# Fitting a helical minibinder to SlyA

How does a small protein hold a surface that mixes oily patches with polar side chains and positive charge? Covering nonpolar atoms is usually favorable, but a charged group stripped of water needs a partner. That is the problem at this largely helical site on the transcriptional regulator SlyA from Planctomycetia. All structures and changes in binding here are computed, and none is measured.

Target sequence: MLQYDFENSLGYWLTTTHQSYMRLFNERLAPHGITFRQAQLLGWLAIDGPMSQTELAARMLVEPPSLVGILDRAEQAKLIERRPCPNDRRVKQIHALPSAKKTWKQIAEVGREIRKQAMEGLTENEIRTLQRLLVKVRENVSPQTADTR

Starting binder, 70 residues: MTEDEKLLVRLYNAYIAAENEYNRRVGTHEDMLISGSEAEKAESFRQMDAANLAWADAFDRYNKQYVKLQ

The predicted pose of the binder on its target:
Amino acid sequence: MLQYDFENSLGYWLTTTHQSYMRLFNERLAPHGITFRQAQLLGWLAIDGPMSQTELAARMLVEPPSLVGILDRAEQAKLIERRPCPNDRRVKQIHALPSAKKTWKQIAEVGREIRKQAMEGLTENEIRTLQRLLVKVRENVSPQTADTR
Amino acid sequence: MTEDEKLLVRLYNAYIAAENEYNRRVGTHEDMLISGSEAEKAESFRQMDAANLAWADAFDRYNKQYVKLQ
Repeated sequence: MLQYDFENSLGYWLTTTHQSYMRLFNERLAPHGITFRQAQLLGWLAIDGPMSQTELAARMLVEPPSLVGILDRAEQAKLIERRPCPNDRRVKQIHALPSAKKTWKQIAEVGREIRKQAMEGLTENEIRTLQRLLVKVRENVSPQTADTR
Repeated sequence: MTEDEKLLVRLYNAYIAAENEYNRRVGTHEDMLISGSEAEKAESFRQMDAANLAWADAFDRYNKQYVKLQ
């Protein structure tokens, strides 16, 4: 009984917490004319640099065909462009445009505010513990655990 | 299949449909951010937010039935 409830409770809380984050981000990003999905797109490019559509789809957890429309809108909004890869000209890489730097600064400010709100009432130790636990859970459920012993 | 198993399938399908509808509404709102009036931007945002809530509700219903059958 206890083990049953714990396992389902974890998945439920992870999913519903993420959905609440999405709603809050969209609300706070609305004045800046950007969606949470576009913020995630720019975030991955900021962290990992330019990458292929397939690589970006994997990071955004969407099927590659679904990303086409997302990228078309982001390119029309002057957030990204597609460039031939220097090492393989058959592959296009997604690049954040310089015009998106102001937008990314606004996203980062919103992100800091949301993190502060989300962590309200938690001690520094609780925050560190929460992050450590989430990293471990993510590793346990991820298909890739290579390069660890 | 039992009636409870048939309900689980229906709730899963509804959850997936709500997710698809949310993603469609995000796209519509993104289109309005590019070329829409202020009224169209506000309406598309409201519809995207409503779709997000509907997606969360559909997940909650699916999860409750899933837990019942474990």

Substitutions are always in the binder. Each design is built on and compared with the current lead, initially the starting binder.

## 1. V26Y

The binder's Val26, in helix 1, rests against the target's Thr35 and Arg37. What happens with tyrosine here?

Prediction: The substitution is strongly deleterious, and we discard it. No reliable binding arrangement emerges. Perhaps the ring needs more room than valine's space offers.

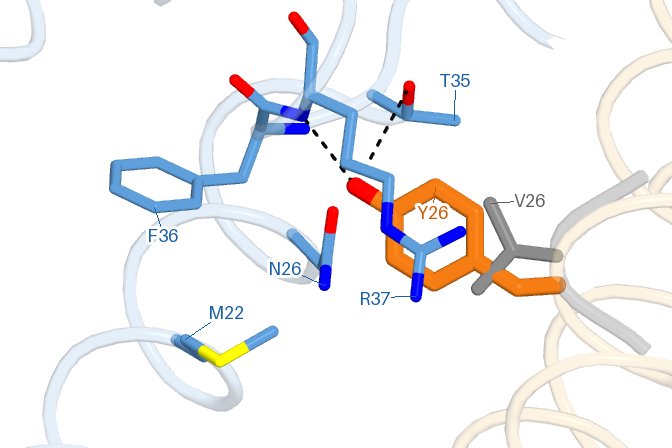
V26Y near the target's Thr35 and Arg37, with the old side chain gray, the new one orange and target residues blue. Throughout, dashed lines are the polar contacts of just the one model drawn; the text follows the consensus of the predictions, so the two can differ.

## 2. E30Y

The binder's Glu30, in helix 1, hydrogen-bonds to the target's Thr35, forms a salt bridge with Arg37 and touches Gln38 and Arg73. How does tyrosine compare?

Prediction: Tyrosine is severely deleterious and is dropped, with the complex left uncertain. Its hydroxyl can hydrogen-bond, but probably cannot replace a negative charge between arginines.

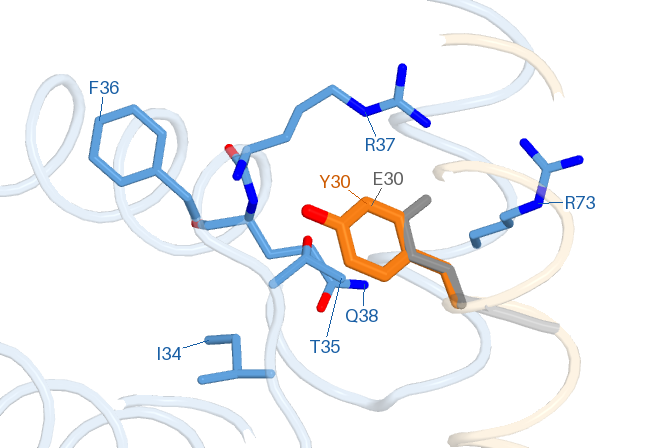
E30Y overlaid on the earlier pose, with the target's Thr35, Arg37, Gln38 and Arg73.

## 3. L53R

In helix 2, the binder's Leu53 lies against the target's Arg23. What does arginine do in its place?

Prediction: The effect is neutral, so leucine stays. Arg53 still touches Arg23 despite their like charges, while the binder's Gln70 loses the target's Tyr4. Water may screen the repulsion.

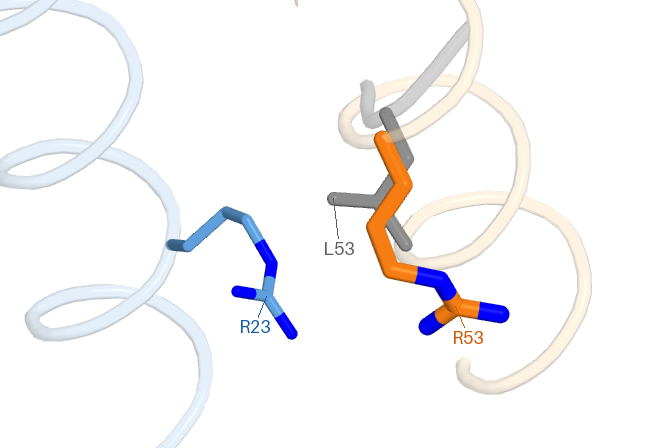
L53R beside the target's Arg23.

## 4. V67L

The binder's Val67, late in helix 2, contacts the target's Tyr4. What follows from the longer leucine?

Prediction: Leucine is neutral and is not adopted. It only grazes the target's Ser9, and the binder's Gln70 again leaves Tyr4. These peripheral contacts may contribute little.

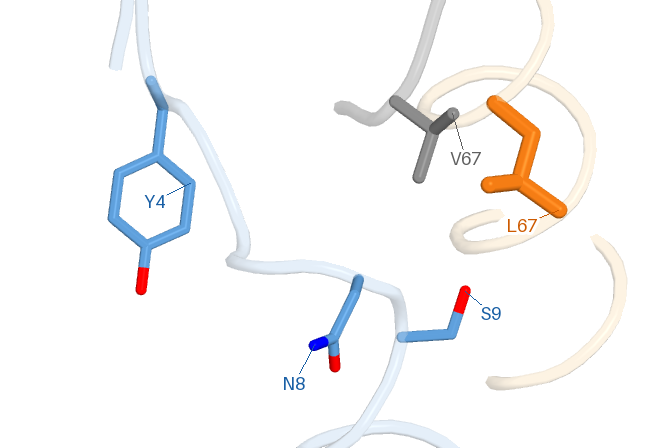
V67L with the target's Tyr4, Asn8 and Ser9.

## 5. K68H

The binder's Lys68, also in helix 2, has no consistent target partner. How does histidine fare?

Prediction: This exchange is neutral, and the lead stands. Histidine finds no partner either, which plausibly explains the result. The binder's Gln70 loses the target's Tyr4 here too.

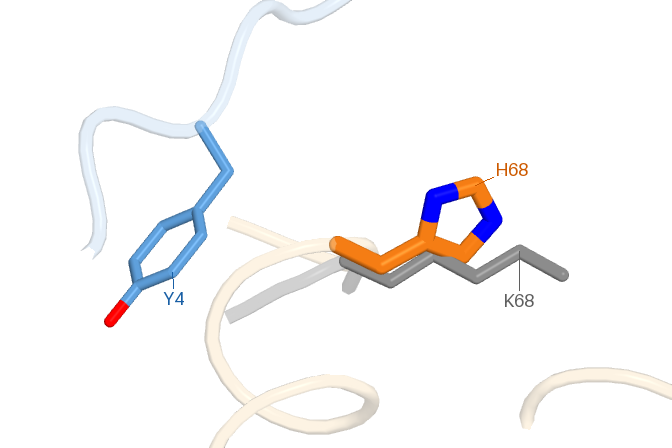
K68H shown with the target's Tyr4.

## 6. N63R

The binder's Asn63, in helix 2, touches the target's Tyr12. What should we expect from arginine?

Prediction: Arginine comes out neutral and is set aside. It reaches the target's Phe6 as well as Tyr12, but the binder's Asp60 loses its hydrogen bond to Tyr12. Gain and loss may cancel.

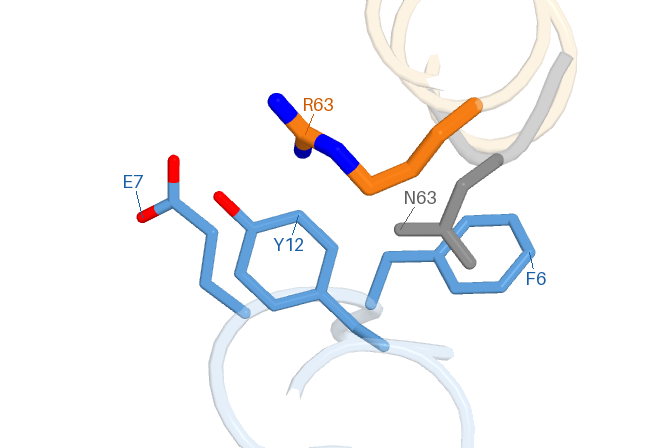
N63R near the target's Phe6 and Tyr12.

## 7. N52F

The binder's Asn52 sits in helix 2 against the target's Arg23. What happens when it becomes phenylalanine?

Prediction: The result is neutral, so asparagine remains. The ring meets the target's Gln19 and Arg23. Elsewhere, the binder's Tyr22 gains the target's Met22, and the binder's Gln70 loses Tyr4. Added contact does not guarantee stronger predicted binding.

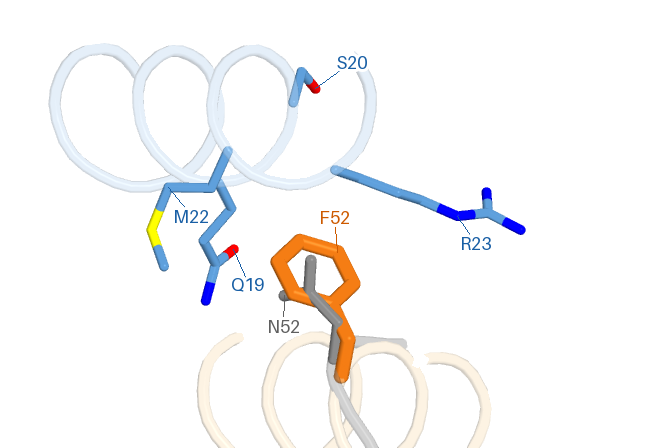
N52F with the target's Gln19 and Arg23.

## 8. N52K

Again we replace the binder's Asn52, next to the target's Arg23. How does lysine compare?

Prediction: Lysine is highly deleterious and is rejected. The binder has no dependable placement. Since bulky phenylalanine is tolerated, repulsion from Arg23 is a likelier cause than size. Position 53 may simply give a positive charge more freedom to avoid it.

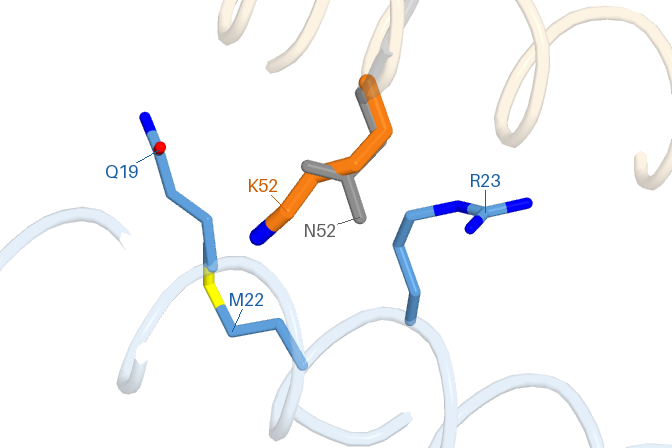
N52K overlaid on the earlier pose, with the target's Gln19, Met22 and Arg23.

## 9. N63W

We return to the binder's Asn63, which contacts the target's Tyr12. What does tryptophan do here?

Prediction: Tryptophan is beneficial, and this design becomes the current lead. Trp63 lies against the target's Ser9 and Tyr12, while the binder's Ile34 gains the target's Ala77. A broad, rigid ring probably covers this patch better than asparagine or flexible arginine.

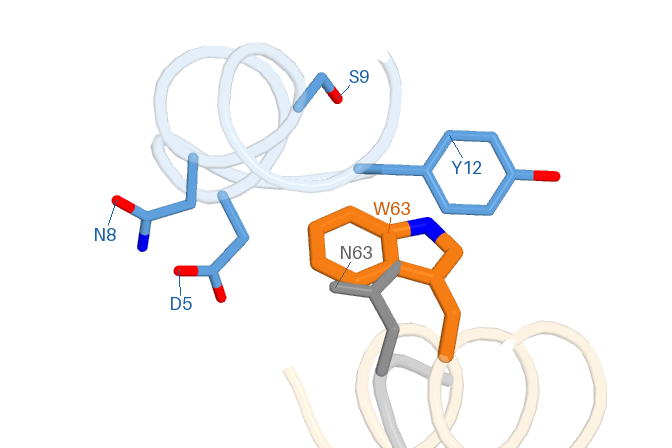
N63W beside the target's Ser9 and Tyr12.

## 10. W63T

The binder's Trp63 now covers the target's Ser9 and Tyr12. What is the effect of threonine?

Prediction: The effect is deleterious, so tryptophan is kept. Thr63 touches only the target's Phe6. The binder's Val67 regains the target's Tyr4, while its Ile34 loses Ala77. Losing coverage of Tyr12 is a plausible cost.

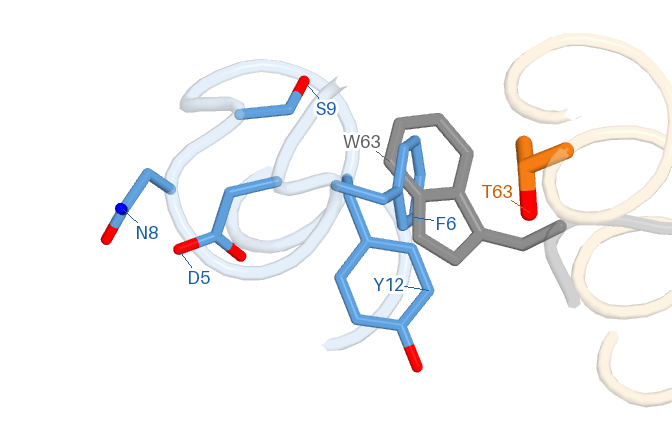
W63T with the target's Phe6, Ser9 and Tyr12.

## 11. E30M

The binder's Glu30 bonds with the target's Thr35 and Arg37 and touches Gln38 and Arg73. How does methionine fare among them?

Prediction: A large deleterious effect rules it out, and the docking becomes unreliable. Methionine is roughly glutamate's size, which suggests that the missing carboxylate explains both this result and tyrosine's.

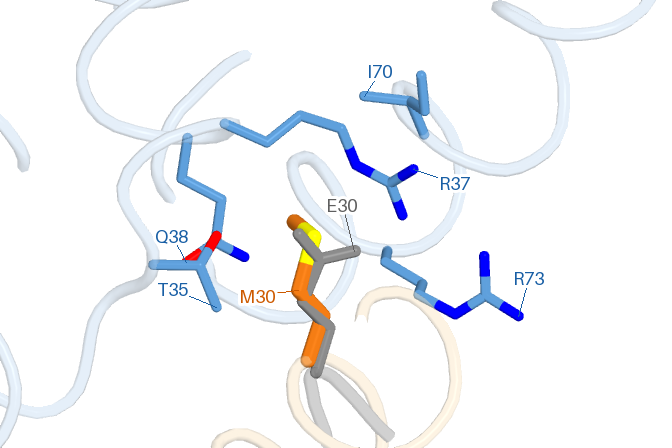
E30M overlaid on the earlier pose, with the target's Thr35, Arg37, Gln38 and Arg73.

## 12. F45I

The binder's Phe45, in helix 2, lies across the target's Asn26, Glu27 and Ala30. What happens with isoleucine?

Prediction: Isoleucine proves strongly deleterious and is discarded. No trustworthy complex results. Although hydrophobic, a short, branched side chain probably cannot span the helix surface as a flat ring does.

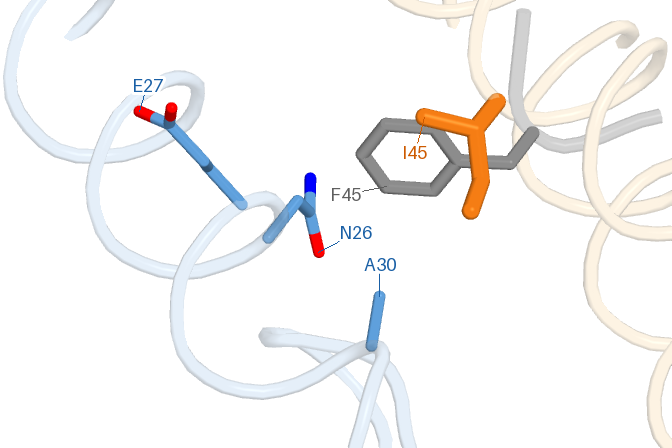
F45I near the target's Asn26, Glu27 and Ala30.

## 13. N52S/V67A

In the current lead, the binder's Asn52 touches the target's Arg23, and its Val67 has no consistent partner. What do serine and alanine, respectively, do together?

Prediction: The pair is beneficial, and both enter the current lead. Ser52 keeps contact with Arg23, and Ala67 meets the target's Tyr4. Smaller side chains may let helix 2 settle more comfortably, and alanine favors helices, but neither substitution can be credited alone.

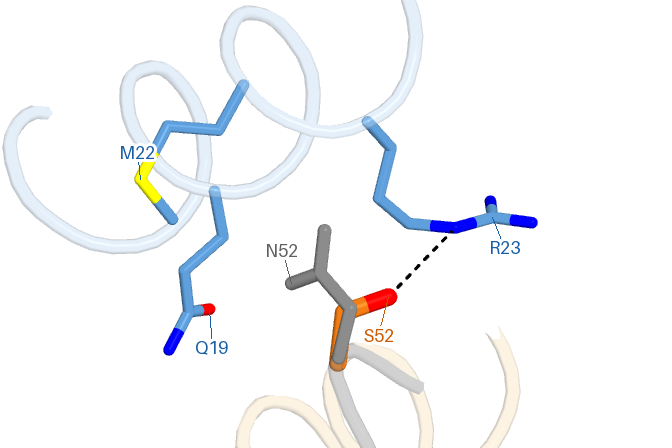
N52S with the target's Gln19, Met22 and Arg23.

## 14. E30Y

The binder's Glu30 still engages the target's Thr35, Arg37, Gln38 and Arg73. How does tyrosine behave in this background?

Prediction: It is again severely deleterious, with no credible placement, so glutamate stays. The changes in helix 2 apparently cannot compensate for losing this charge.

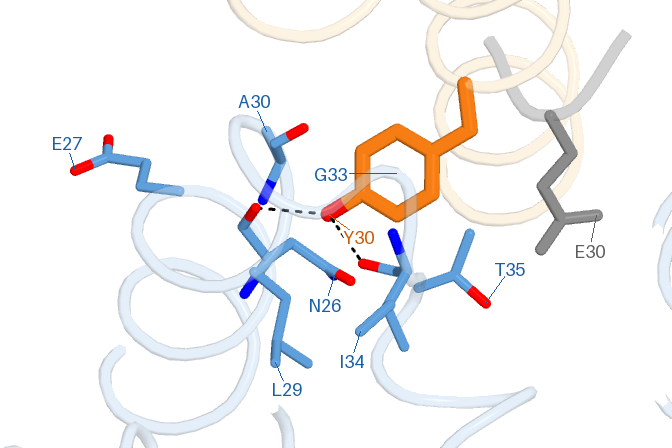
E30Y with the target's Ala30, Gly33, Ile34 and Thr35.

## 15. G27D

The binder's Gly27, in helix 1, hydrogen-bonds through its backbone to the target's Arg73. What follows from aspartate here?

Prediction: Aspartate is beneficial and joins the current lead. It forms salt bridges with the target's Arg37 and Arg73 and rests against the latter, though the binder's Val26 loses the target's Thr35. This positive patch seems to welcome another carboxylate alongside the binder's Glu30.

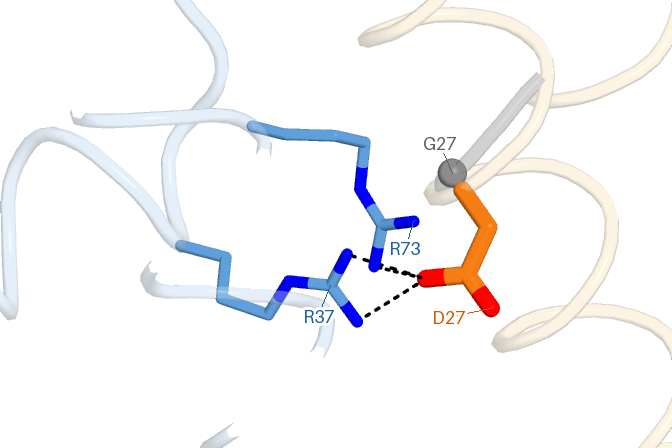
G27D with the target's Arg37 and Arg73.

## 16. F45S

The binder's Phe45 still spans the target's Asn26, Glu27 and Ala30. How does serine compare?

Prediction: The change is highly deleterious and is dropped. The binding arrangement is uncertain, but so small a side chain presumably leaves the patch uncovered.

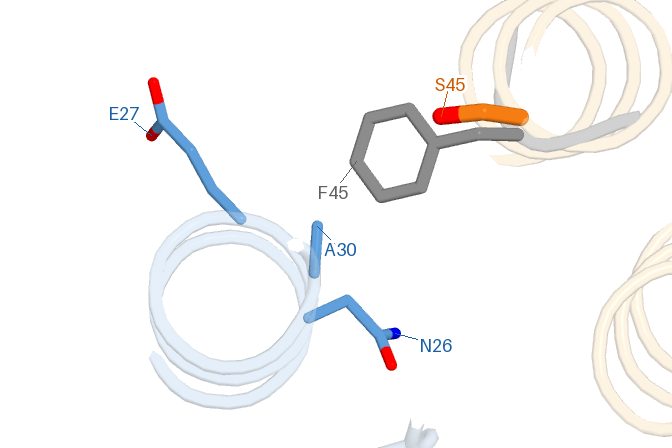
F45S overlaid on the earlier pose, with the target's Asn26, Glu27 and Ala30.

## 17. D49A

The binder's Asp49, in helix 2, forms a salt bridge with the target's Arg23. What does alanine do?

Prediction: Alanine is deleterious, so aspartate remains. Ala49 has no lasting target contact, and the binder's Leu33 loses the target's Ile34. Leaving Arg23 without this countercharge is the likely cost.

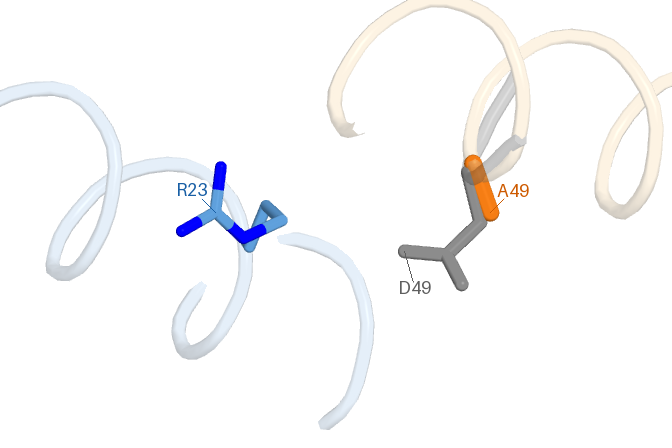
D49A beside the target's Arg23.

## 18. F45Y

Tyrosine adds a hydroxyl to the binder's Phe45, which faces the target's Asn26, Glu27 and Ala30. What is the effect?

Prediction: Tyrosine is neutral, and the lead is unchanged. It keeps Asn26 and Ala30 and hydrogen-bonds to the backbone of Glu27, while the binder's Leu33 loses the target's Ile34. The shared ring appears to matter more than the hydroxyl.

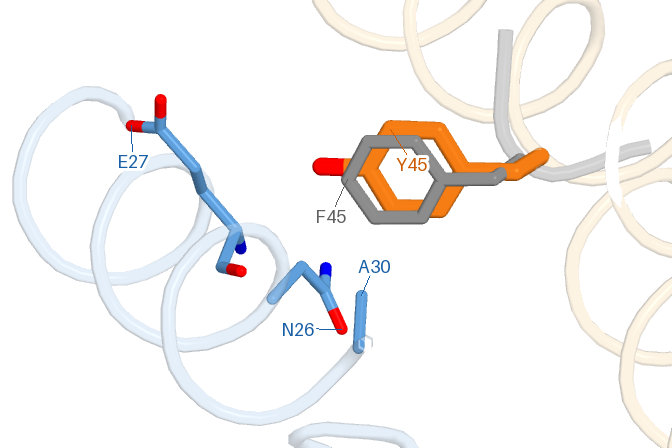
F45Y with the target's Asn26, Glu27 and Ala30.

## 19. I34H/F45L

The binder's Ile34, in helix 1, touches the target's Arg73 and Gln76, and its Phe45 covers the target's Asn26, Glu27 and Ala30. How do histidine and leucine, respectively, fare together?

Prediction: Together they are deleterious, and neither is kept. His34 retains only Gln76, and Leu45 only Ala30. The binder's Asp31 regains a salt bridge with the target's Arg73, while its Leu33 loses the target's Ile34. Reduced packing at either substituted position could be responsible.

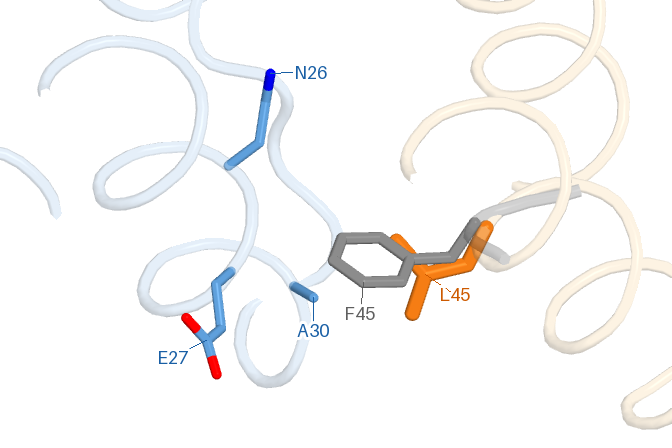
F45L near the target's Asn26, Glu27 and Ala30.

## What this target wants

Design 15 is the best overall, carrying G27D/N52S/N63W/V67A. Its interface is modelled with confidence, and it is predicted to bind far better than the starting binder.

Final sequence: MTEDEKLLVRLYNAYIAAENEYNRRVDTHEDMLISGSEAEKAESFRQMDAASLAWADAFDRYWKQYAKLQ

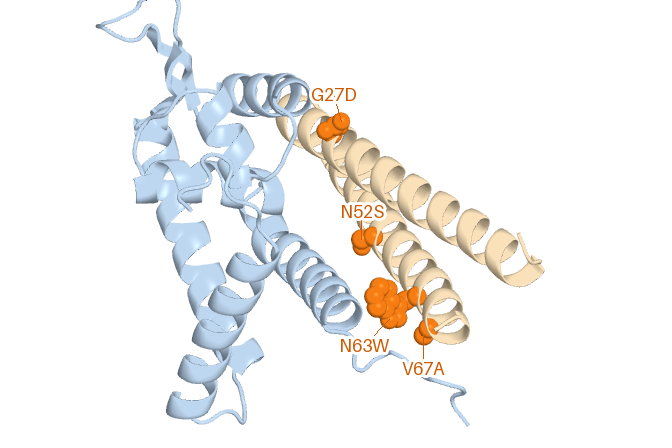
The final complex, with the target pale blue, the binder pale orange and side chains that differ from the start as orange spheres.

The predictions favor acidic side chains facing the target's arginines. The binder's Asp27 and Glu30 pair with Arg37 and Arg73, and its Asp49 pairs with Arg23.

They also favor aromatic rings at binder positions 45 and 63: phenylalanine or tyrosine over the target's Asn26 and Ala30, and tryptophan against its Ser9, Gly11 and Tyr12. The binder's Tyr22, Trp55 and Phe59 also line the interface, but are never varied.

Small residues at binder positions 52 and 67 are favored as a pair. In the final model, Ser52 has no steady contact and Ala67 touches the target's Phe6, so their exact roles remain unclear. Positions 53 and 68 tolerate the substitutions tried.

The predictions argue against removing the binder's negative charge at 30 or 49, losing the ring at 45 or 63, and placing tyrosine at 26 or lysine at 52.